The target is a serine kinase from Paenibacillus, possibly just one domain of it.

Target sequence: MVNHKVTVLNQMGLHTRPVKEIVKTAGGFRSEILIKRETKTANAKSFVSTIALGAARGTELLLTAEGEDEEQALREIVELFENKFGED

Starting antibody Fv, numbered sequentially along each chain: VH: EVQLQQSGAELVRPGASVKLSCKASGYTITYIEIHWVKQTPVHGLEWIGAINPLYDLTVYNQKFKGKATLTADISSTTAYMELRSLTSEDSAVYFCISFNVVTAIDYWGQGTTLTVSS VL: DIVMTQSPSSLAVSAGEKVTLSCKSSQSLLIEETKRNQLAWYQQKPGLSPTLLIYWGSNRFSGVPDRFTGSGSGTDFTLTITSVQAEDLAVYYCKQHEGFWTFGGGTKLEIK

The two are predicted to dock like this:
């Protein structure tokens, strides 16, 4: 299992479009990928779980990946956050 | 294989609240969301919302915010939906659905008929 | 919201005939990395709850007869029943889970 802390950097936060990007990227990996906000945990492969985090700009999240492709999975999801999901 | 047993039919008066239950068996809780759907002849199948029973998460269709409240009890493997301030527009068949986010396989409960009349 | 449009709204066929049901989405449901579509087909027999027929656009669920085939990708999807039987009398729905769940309006299949 690997983990990495990210911050939501894009102005609009985790609205529909970034969440769809996360879900599509996560769906390409065999690893379990979780996004934790305080006490809430979303499975990154689920749109409804991930959108439910309600993560606005500035929200700190813990990403975890566990499985055979966990390092590549984590790297690609982290890049989405760091690139502001192509926004701003 | 997942089986969902929903609570029995309800006949209630306008303005009341009702709490519907959905007892699940035969699944691995780790990847499961419990979804709720309303069915009427006029509107067909409408998604109400979902709850992840392991992780403190609920999400609602905006149309049903303020109407529906989703909860779950992991120890009894039961999900609940409370509908408040009932009107005749809430008369419908309500289904609970176990959705596996990894496999996209789902199972539906048998449905609960709610009738709201004076 | 992603709009799901099914056609026809109803049809009646004789037993043994082939039927083709259409489901179109307002947005692509395809995940390019896996080639999976976030689309399911359901059968709802009179008085019963929906049951899963097809998931990921084309995967037949366990126990579903071979005469049911899901095909298509992206925005255009088809459910084909090759040799309709009396027990296939039902309404057929498609649903997407790309975003907040939305269902098609259904296709009612009757057997003459």
């Amino acid at each position: 299992m690997v983990n990495h802390k990210v911050t939501v950097l894009n102005q609009m936060g985790l609205h529909t479009r970034p969440v769809k990007e996360i879900v599509k990227t996560a769906g390409g990996f065999r690893s379990e990928i979780l996004i934790k906000r305080e006490t809430k945990t979303a499975n990154a492969k689920s749109f409804v779980s991930t959108i439910a985090l309600g993560a606005a700009r500035g929200t700190e999240l813990l990403l975890t990946a566990e499985g055979e492709d966990e390092e590549q999975a984590l790297r690609e999801i982290v890049e989405l956050f760091e690139n502001k999901f192509g926004e701003d | 294989e997942v089986q969902l047993q929903q609570s029995g039919a309800e006949l209630v008066r306008p303005g009341a609240s009702v709490k519907l239950s959905c007892k699940a068996s035969g699944y691995t809780i780790t990847y499961i969301e419990i979804h709720w759907v309303k069915q009427t002849p006029v509107h067909g199948l409408e998604w109400i919302g979902a709850i992840n029973p392991l992780y403190d998460l609920t999400v609602y269709n905006q149309k049903f915010k303020g109407k529906a409240t989703l909860t779950a009890d992991i120890s009894s493997t039961t999900a609940y939906m409370e509908l408040r301030s009932l009107t005749s527009e809430d008369s419908a068949v309500y289904f609970c659905i176990s959705f596996n986010v990894v496999t996209a396989i789902d199972y539906w409960g048998q449905g609960t008929t709610l009738t709201v009349s004076s | 919201d992603i709009v799901m449009t099914q056609s026809p709204s109803s049809l009646a066929v004789s037993a043994g005939e082939k039927v083709t049901l259409s489901c179109k989405s307002s947005q692509s449901l395809l995940i390019e990395e896996t080639k999976r579509n976030q689309l399911a087909w359901y059968q709802q027999k009179p008085g019963l709850s929906p049951t899963l027929l097809i998931y990921w656009g084309s995967n037949r669920f366990s126990g579903v007869p071979d005469r049911f085939t899901g095909s298509g990708s992206g925005t255009d999807f088809t459910l084909t029943i090759t040799s309709v039987q009396a027990e296939d009398l039902a309404v057929y729905y498609c649903k997407q889970h790309e975003g907040f769940w939305t269902f098609g309006g259904g296709t009612k299949l009757e057997i003459k």

Nothing here was tested at the bench: all structures and effects on binding are model predictions.

Round 1 changed heavy-chain tyrosine 55 to threonine, light-chain glycine 99 to isoleucine and light-chain phenylalanine 100 to tryptophan. The tyrosine had packed against target Thr41 and the phenylalanine against Phe47 and Ile51, while the glycine grazed Lys20, Phe47 and Val48. The calculation strongly disfavored the variant. It found no reliable pose, perhaps because the enlarged CDR-L3 crowded the target.

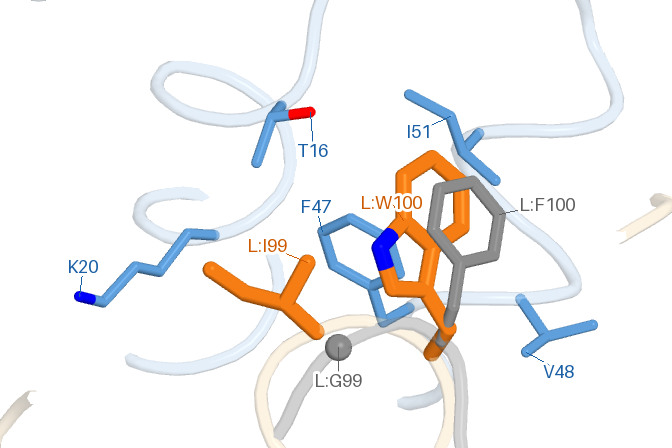
Light-chain Phe100 to Trp and Gly99 to Ile near target Lys20, Phe47 and Ile51, with old side chains gray, new ones orange and the target's blue. Throughout, dashed lines are the polar contacts of just the one model drawn; a bond that most other predictions lack is treated as absent in the text.

Round 2, also from the starting design, swapped heavy-chain isoleucine 29 to valine, tyrosine 31 to histidine and tyrosine 55 to asparagine. The isoleucine had no stable contact; the tyrosines lay against target Glu32 and Thr41, respectively. This was a better predicted binder and became the reference. His31 hydrogen-bonded to Glu32, and Asn55 made backbone hydrogen bonds with the target strand at Lys40 and Thr41. These plausibly outweighed lost contacts with target Ser49.

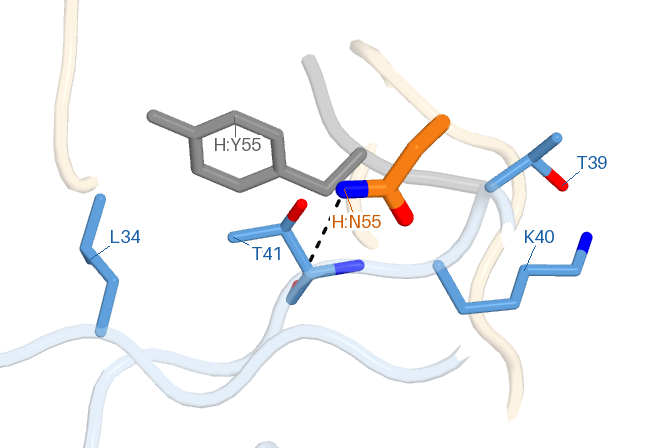
Heavy-chain Tyr55 to Asn beside target Lys40 and Thr41.

Round 3 took heavy-chain alanine 50 to glycine and light-chain glutamate 33 to leucine. They had brushed target Val48 and packed on Gly28, respectively. The swaps were predicted to weaken binding. Leu33 kept its contact, but Gly50 no longer reached the valine and heavy-chain Asn55 lost its bond to target Lys40, either of which may have mattered.

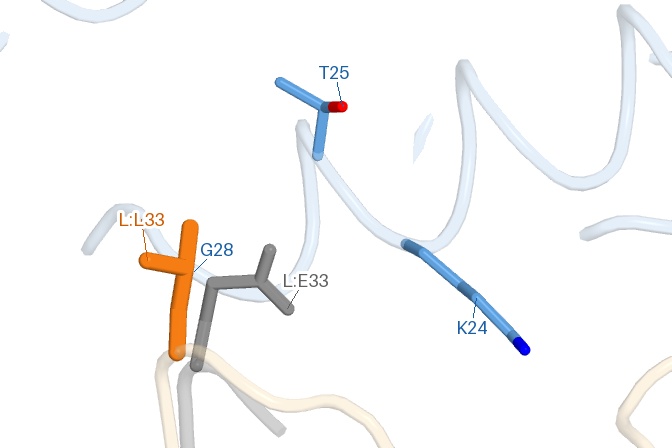
Light-chain Glu33 to Leu near target Lys24 and Gly28.

Round 4 combined heavy-chain aspartate 56 to arginine with light-chain isoleucine 31 to leucine and glutamate 33 to glutamine. The aspartate had skimmed target Lys40, the isoleucine had skimmed Lys24, and the glutamate sat on Gly28. By the model, this variant was much less likely to bind. Both new light-chain residues packed on Lys24, but Arg56 touched nothing consistently. Losing negative charge near target lysines was a possible cause.

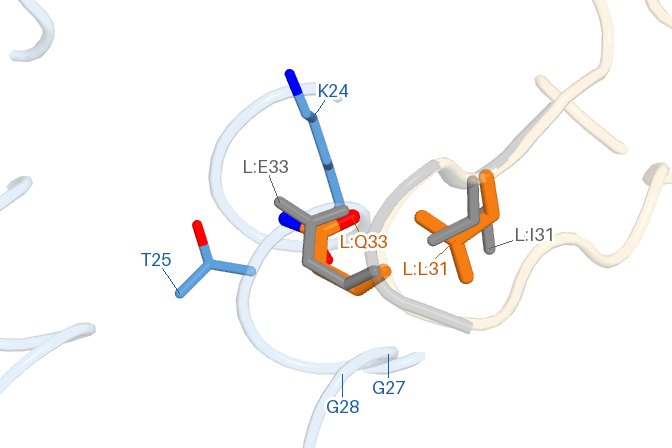
Light-chain Glu33 to Gln and Ile31 to Leu by target Lys24 and Gly28.

In round 5, the light-chain swaps were glutamate 33 to isoleucine, glutamate 98 to asparagine and glycine 99 to tyrosine. Glu33 had rested on target Gly28, while the other two lightly touched Phe47 and its surroundings. Predicted binding weakened sharply. Tyr99 packed on target Thr16, Lys20 and Phe47, but heavy-chain contacts with Glu32 and Lys40 slipped, suggesting that the ring shifted the antibody.

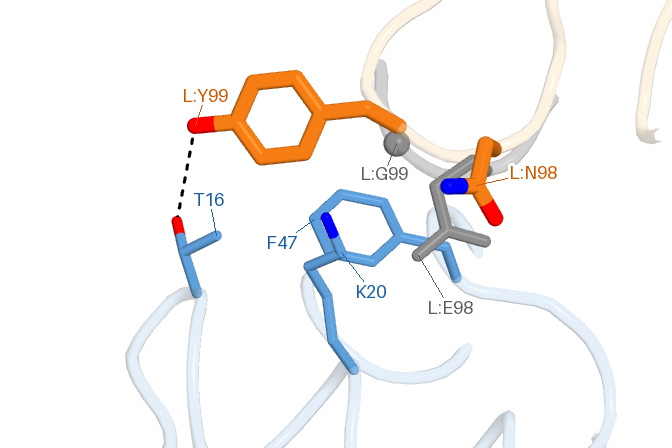
Light-chain Gly99 to Tyr and Glu98 to Asn near target Thr16, Lys20 and Phe47.

Round 6 changed heavy-chain valine 102 to leucine, light-chain isoleucine 31 to phenylalanine and light-chain phenylalanine 100 to leucine. The first two had grazed target Asn43 and Lys24, respectively; Phe100 covered Phe47 and Ile51. The result was a far poorer predicted binder. Phe31 reached target Val23, Lys24 and Gly27, but Leu100 lost Ile51, and heavy-chain Trp47 and Val59 left target Val48. The hydrophobic patch was probably less well covered.

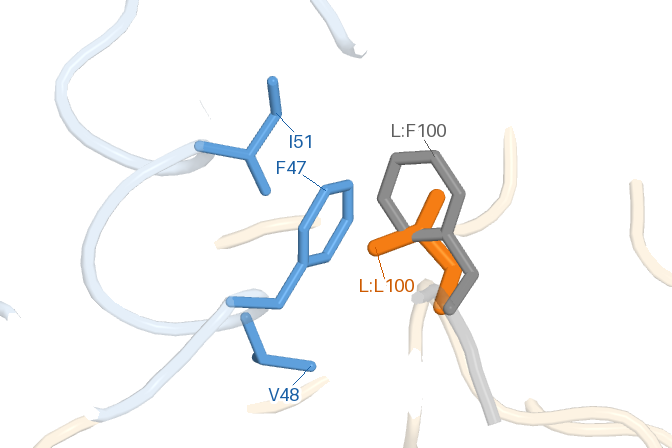
Light-chain Phe100 to Leu by target Phe47, Val48 and Ile51.

Round 7 swapped heavy-chain threonine 28 to aspartate, isoleucine 32 to threonine and asparagine 55 to tyrosine. Only the asparagine had steady contacts, its bonds to target Lys40 and Thr41. The calculation heavily disfavored this set. Tyr55 merely brushed Thr41, so the lost bonds may have contributed, though the other swaps could have altered CDR-H1's shape.

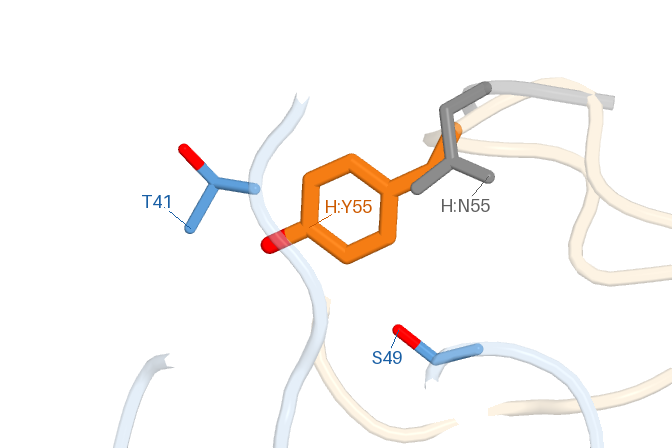
Heavy-chain Asn55 to Tyr near target Thr41 and Ser49, with the old binder laid onto the new pose.

Round 8 paired heavy-chain glutamate 33 to aspartate with alanine 50 to valine. The glutamate had hydrogen-bonded to target Ser46, and the alanine just reached Val48. Binding became far less likely, by the model, and no dependable pose emerged. Aspartate may have been too short for the serine, or valine too bulky for the space.

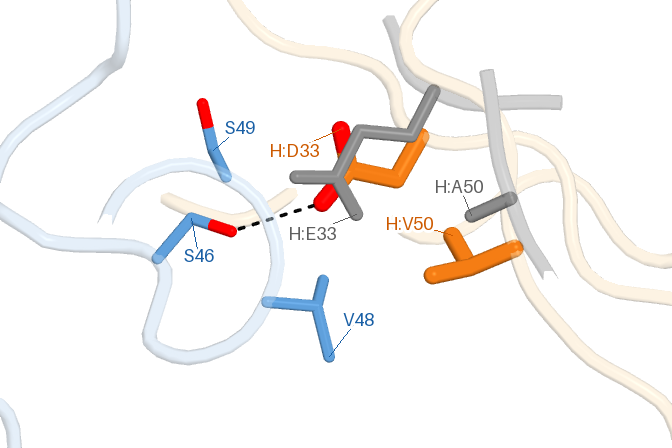
Heavy-chain Glu33 to Asp and Ala50 to Val near target Ser46 and Val48.

Round 9 tried heavy-chain valine 101 to proline and light-chain glutamate 33 to serine. The valine had packed on target Asn43 and Ser46, the glutamate on Gly28. The pair was predicted to strengthen binding and became the reference. Pro101 kept the same partners, while Ser33 only skimmed target Lys24 and Gly28. The contacts did not explain the gain, though proline may have stiffened CDR-H3.

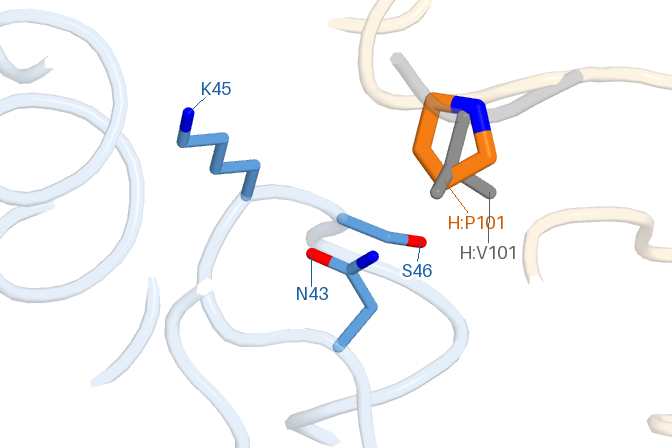
Heavy-chain Val101 to Pro beside target Asn43 and Ser46.

Round 10 changed heavy-chain valine 59 to tyrosine, light-chain threonine 34 to serine and light-chain glutamine 38 to phenylalanine. The valine had packed on target Val48 and Ala52 and the threonine on Gly28; the glutamine grazed Val23. This made a poorer predicted binder. Phe38 packed on target Val23 and Lys24, but Ser34 lost contact and Tyr59 traded its partners for Ile51. A compact side chain perhaps suited that helix better.

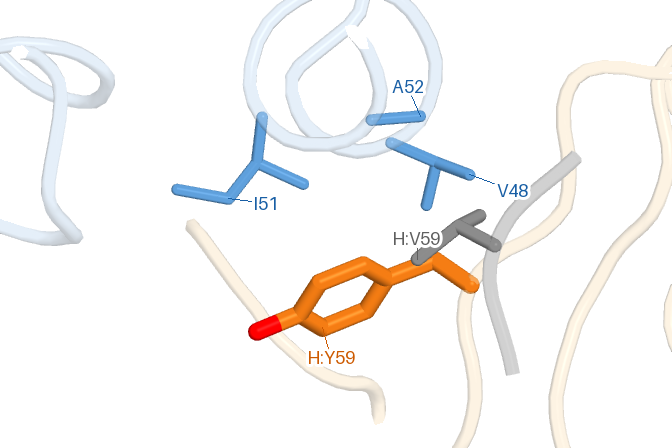
Heavy-chain Val59 to Tyr near target Val48, Ile51 and Ala52.

Round 11 swapped light-chain leucine 30 to phenylalanine, serine 33 to aspartate and threonine 34 to lysine. Leu30 and Ser33 had lightly touched target Lys24, and Thr34 lay on Gly28. The calculation disfavored the change. Phe30 gained nothing and neither charged residue held a contact, which probably loosened CDR-L1's hold.

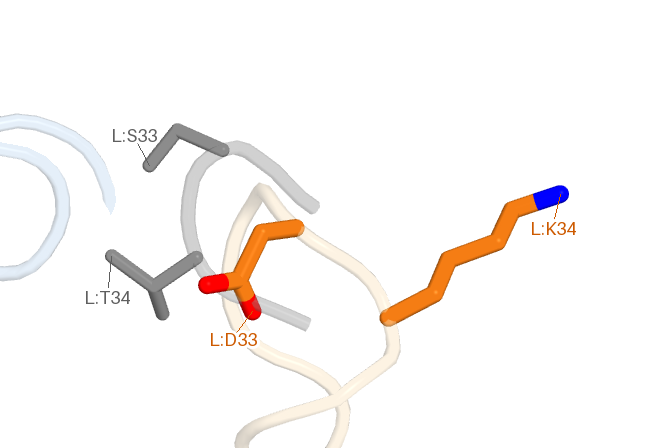
Light-chain Thr34 to Lys and Ser33 to Asp, with the old binder laid onto the new pose.

Round 12 took heavy-chain glutamate 33 to glycine, heavy-chain proline 101 to arginine and light-chain glycine 99 to tryptophan. The glutamate had bonded to target Ser46, the proline packed on Asn43 and Ser46, and the glycine brushed Phe47 and Val48. The model rated binding much less likely and could not place the antibody reliably. Removing a hydrogen bond and adding bulk were both plausible causes.

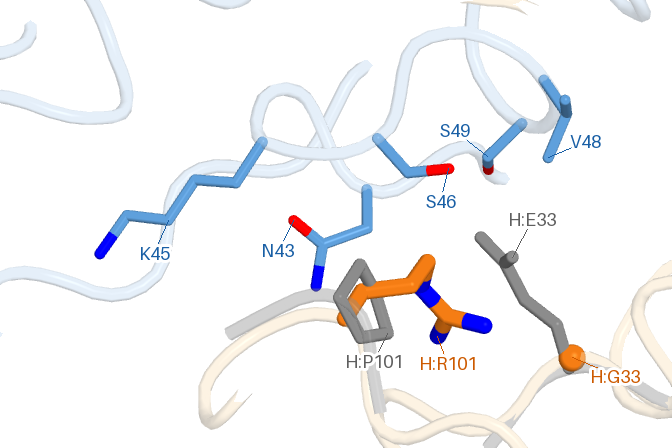
Heavy-chain Pro101 to Arg and Glu33 to Gly near target Asn43 and Ser46, with the variant laid onto the earlier pose.

Round 13 changed heavy-chain histidine 31 to tyrosine, heavy-chain asparagine 55 to tyrosine and light-chain serine 33 to glutamate. The histidine had bonded to target Glu32 and the asparagine to Lys40 and Thr41, while the serine skimmed Lys24 and Gly28. A much poorer predicted binder resulted. The antibody docked differently, with Tyr31 on target Gly27 and Lys45, Tyr55 on Lys20, Val23 and Lys24, and Glu33 salt-bridged to Lys36. The lost hydrogen bonds may have anchored the earlier pose.

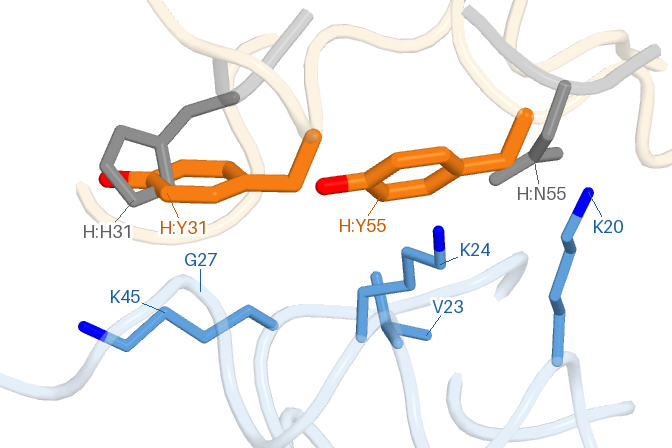
Heavy-chain Asn55 to Tyr and His31 to Tyr near target Lys20, Lys24 and Lys45, with the old binder laid onto the new pose.

Round 14 swapped heavy-chain asparagine 52 to aspartate, asparagine 55 to tyrosine and proline 101 to valine. Both asparagines had bonded to the backbone of target Thr41, Asn55 also to Lys40, and the proline packed on Asn43 and Ser46. The calculation favored this combination, making it the reference. Asp52 hydrogen-bonded to target Ser49, Tyr55 packed on Leu34 and Thr41, Val101 met Lys45 and Ser46, and heavy-chain His31 bonded to Asn43. Tyr55 had fared badly in rounds 7 and 13, so Asp52 may have helped seat it, though no variant isolated that swap.

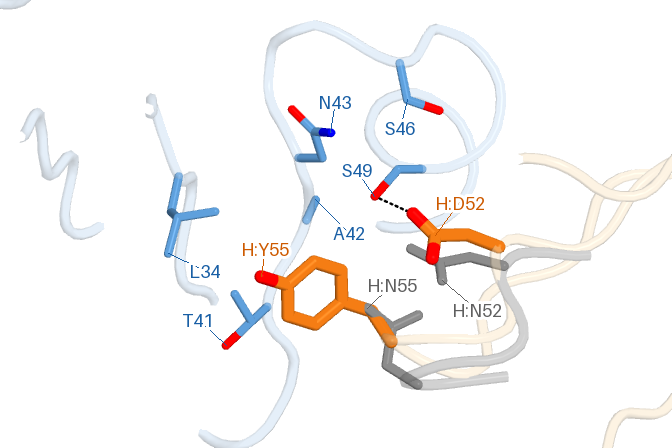
Heavy-chain Asn55 to Tyr and Asn52 to Asp near target Leu34, Thr41 and Ser49, with the old binder laid onto the new pose.

Round 15 paired heavy-chain leucine 57 to isoleucine with light-chain glycine 99 to lysine. The leucine had nestled against target Ala42, Ser49 and Ala52; the glycine grazed Lys20 and Phe47. The swaps were predicted to weaken binding greatly, leaving no trustworthy pose. Isoleucine's branching may have fitted badly, and the new lysine may have repelled Lys20.

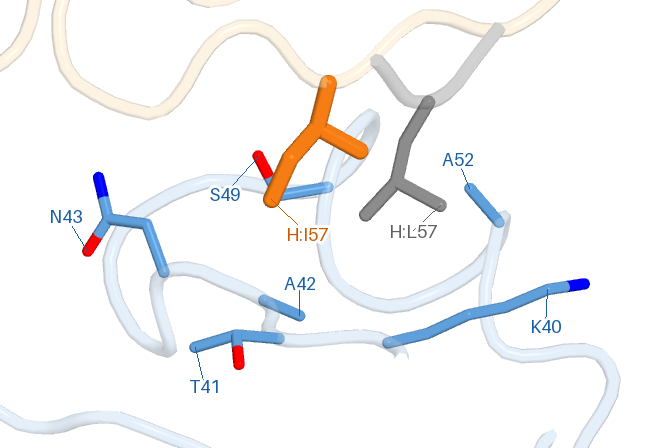
Heavy-chain Leu57 to Ile near target Ala42, Ser49 and Ala52.

Round 16 changed heavy-chain tyrosine 55 to methionine and leucine 57 to isoleucine, giving up residues that packed on target Leu34 and Thr41, and on Ala42, Ser49 and Ala52, respectively. This was strongly disfavored by the calculation. Met55 made a backbone-to-backbone bond with Thr41 but missed Leu34, and Ile57 packed on Thr41 and Ala52. Heavy-chain His31 and Asp52 lost their hydrogen bonds, suggesting that CDR-H2's shape supported its neighbors.

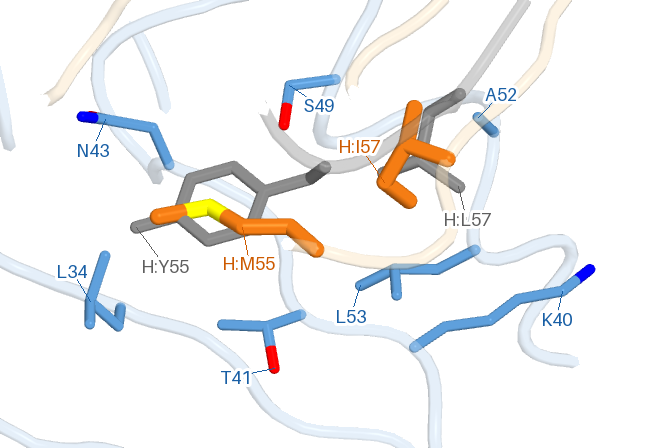
Heavy-chain Leu57 to Ile and Tyr55 to Met near target Leu34, Thr41 and Ala52.

Round 17 took heavy-chain tyrosine 55 to leucine and leucine 57 to tryptophan, again replacing the side chains on target Leu34 and Thr41 and on Ala42, Ser49 and Ala52. By the model, the variant was less likely to bind. Leu55 packed and bonded at Thr41 but missed Leu34. Trp57 covered target Val48, Ser49 and Ala52 and bonded to Ser49, while heavy-chain Asp52 lost that bond, possibly displaced by the large ring.

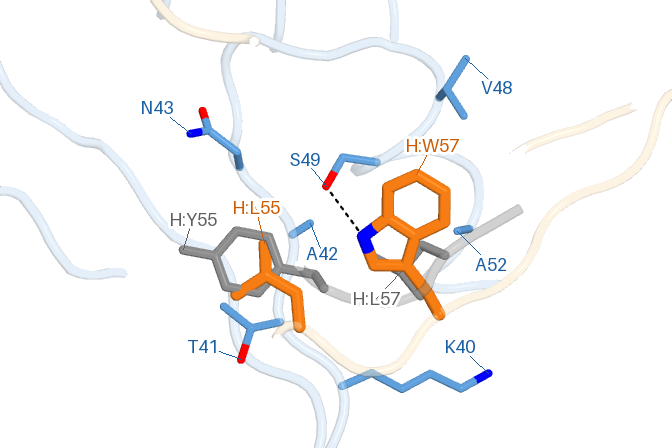
Heavy-chain Leu57 to Trp and Tyr55 to Leu near target Thr41, Val48 and Ser49.

The round 14 design was best overall, a far better predicted binder than the start, with a confidently modelled interface. Its net changes were heavy-chain Val29, His31 and Asp52 and light-chain Ser33.

Final sequence: VH: EVQLQQSGAELVRPGASVKLSCKASGYTVTHIEIHWVKQTPVHGLEWIGAIDPLYDLTVYNQKFKGKATLTADISSTTAYMELRSLTSEDSAVYFCISFNVVTAIDYWGQGTTLTVSS VL: DIVMTQSPSSLAVSAGEKVTLSCKSSQSLLIESTKRNQLAWYQQKPGLSPTLLIYWGSNRFSGVPDRFTGSGSGTDFTLTITSVQAEDLAVYYCKQHEGFWTFGGGTKLEIK

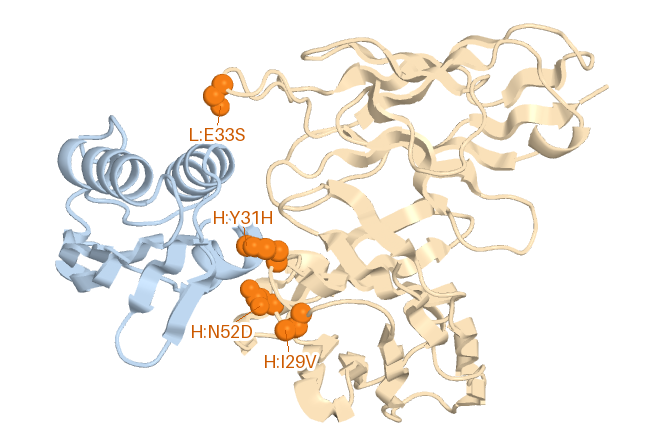
The final complex, target pale blue and binder pale orange, with side chains that differ from the start as orange spheres.

The predictions favored hydrophobic cover for the target's Phe47–Ala52 helix: light-chain Phe100 on Phe47, and compact heavy-chain Ala50, Leu57 and Val59 around Val48, Ile51 and Ala52. They also favored hydrogen-bonding partners alongside, with heavy-chain Glu33 for target Ser46, Asp52 for Ser49 and His31 for Asn43. Heavy-chain position 55 depended on context, with tyrosine on target Leu34 and Thr41 doing well alongside Asp52. At the edge, acidic light-chain Glu98 paired with target Lys20, and Ile31 packed on Lys24.

The calculations argued against any side chain at light-chain Gly99, against replacing heavy-chain Glu33 or Leu57, and against bulkier CDR-L1 residues added around target Lys24. Since swaps always came in groups, these preferences remained inferences.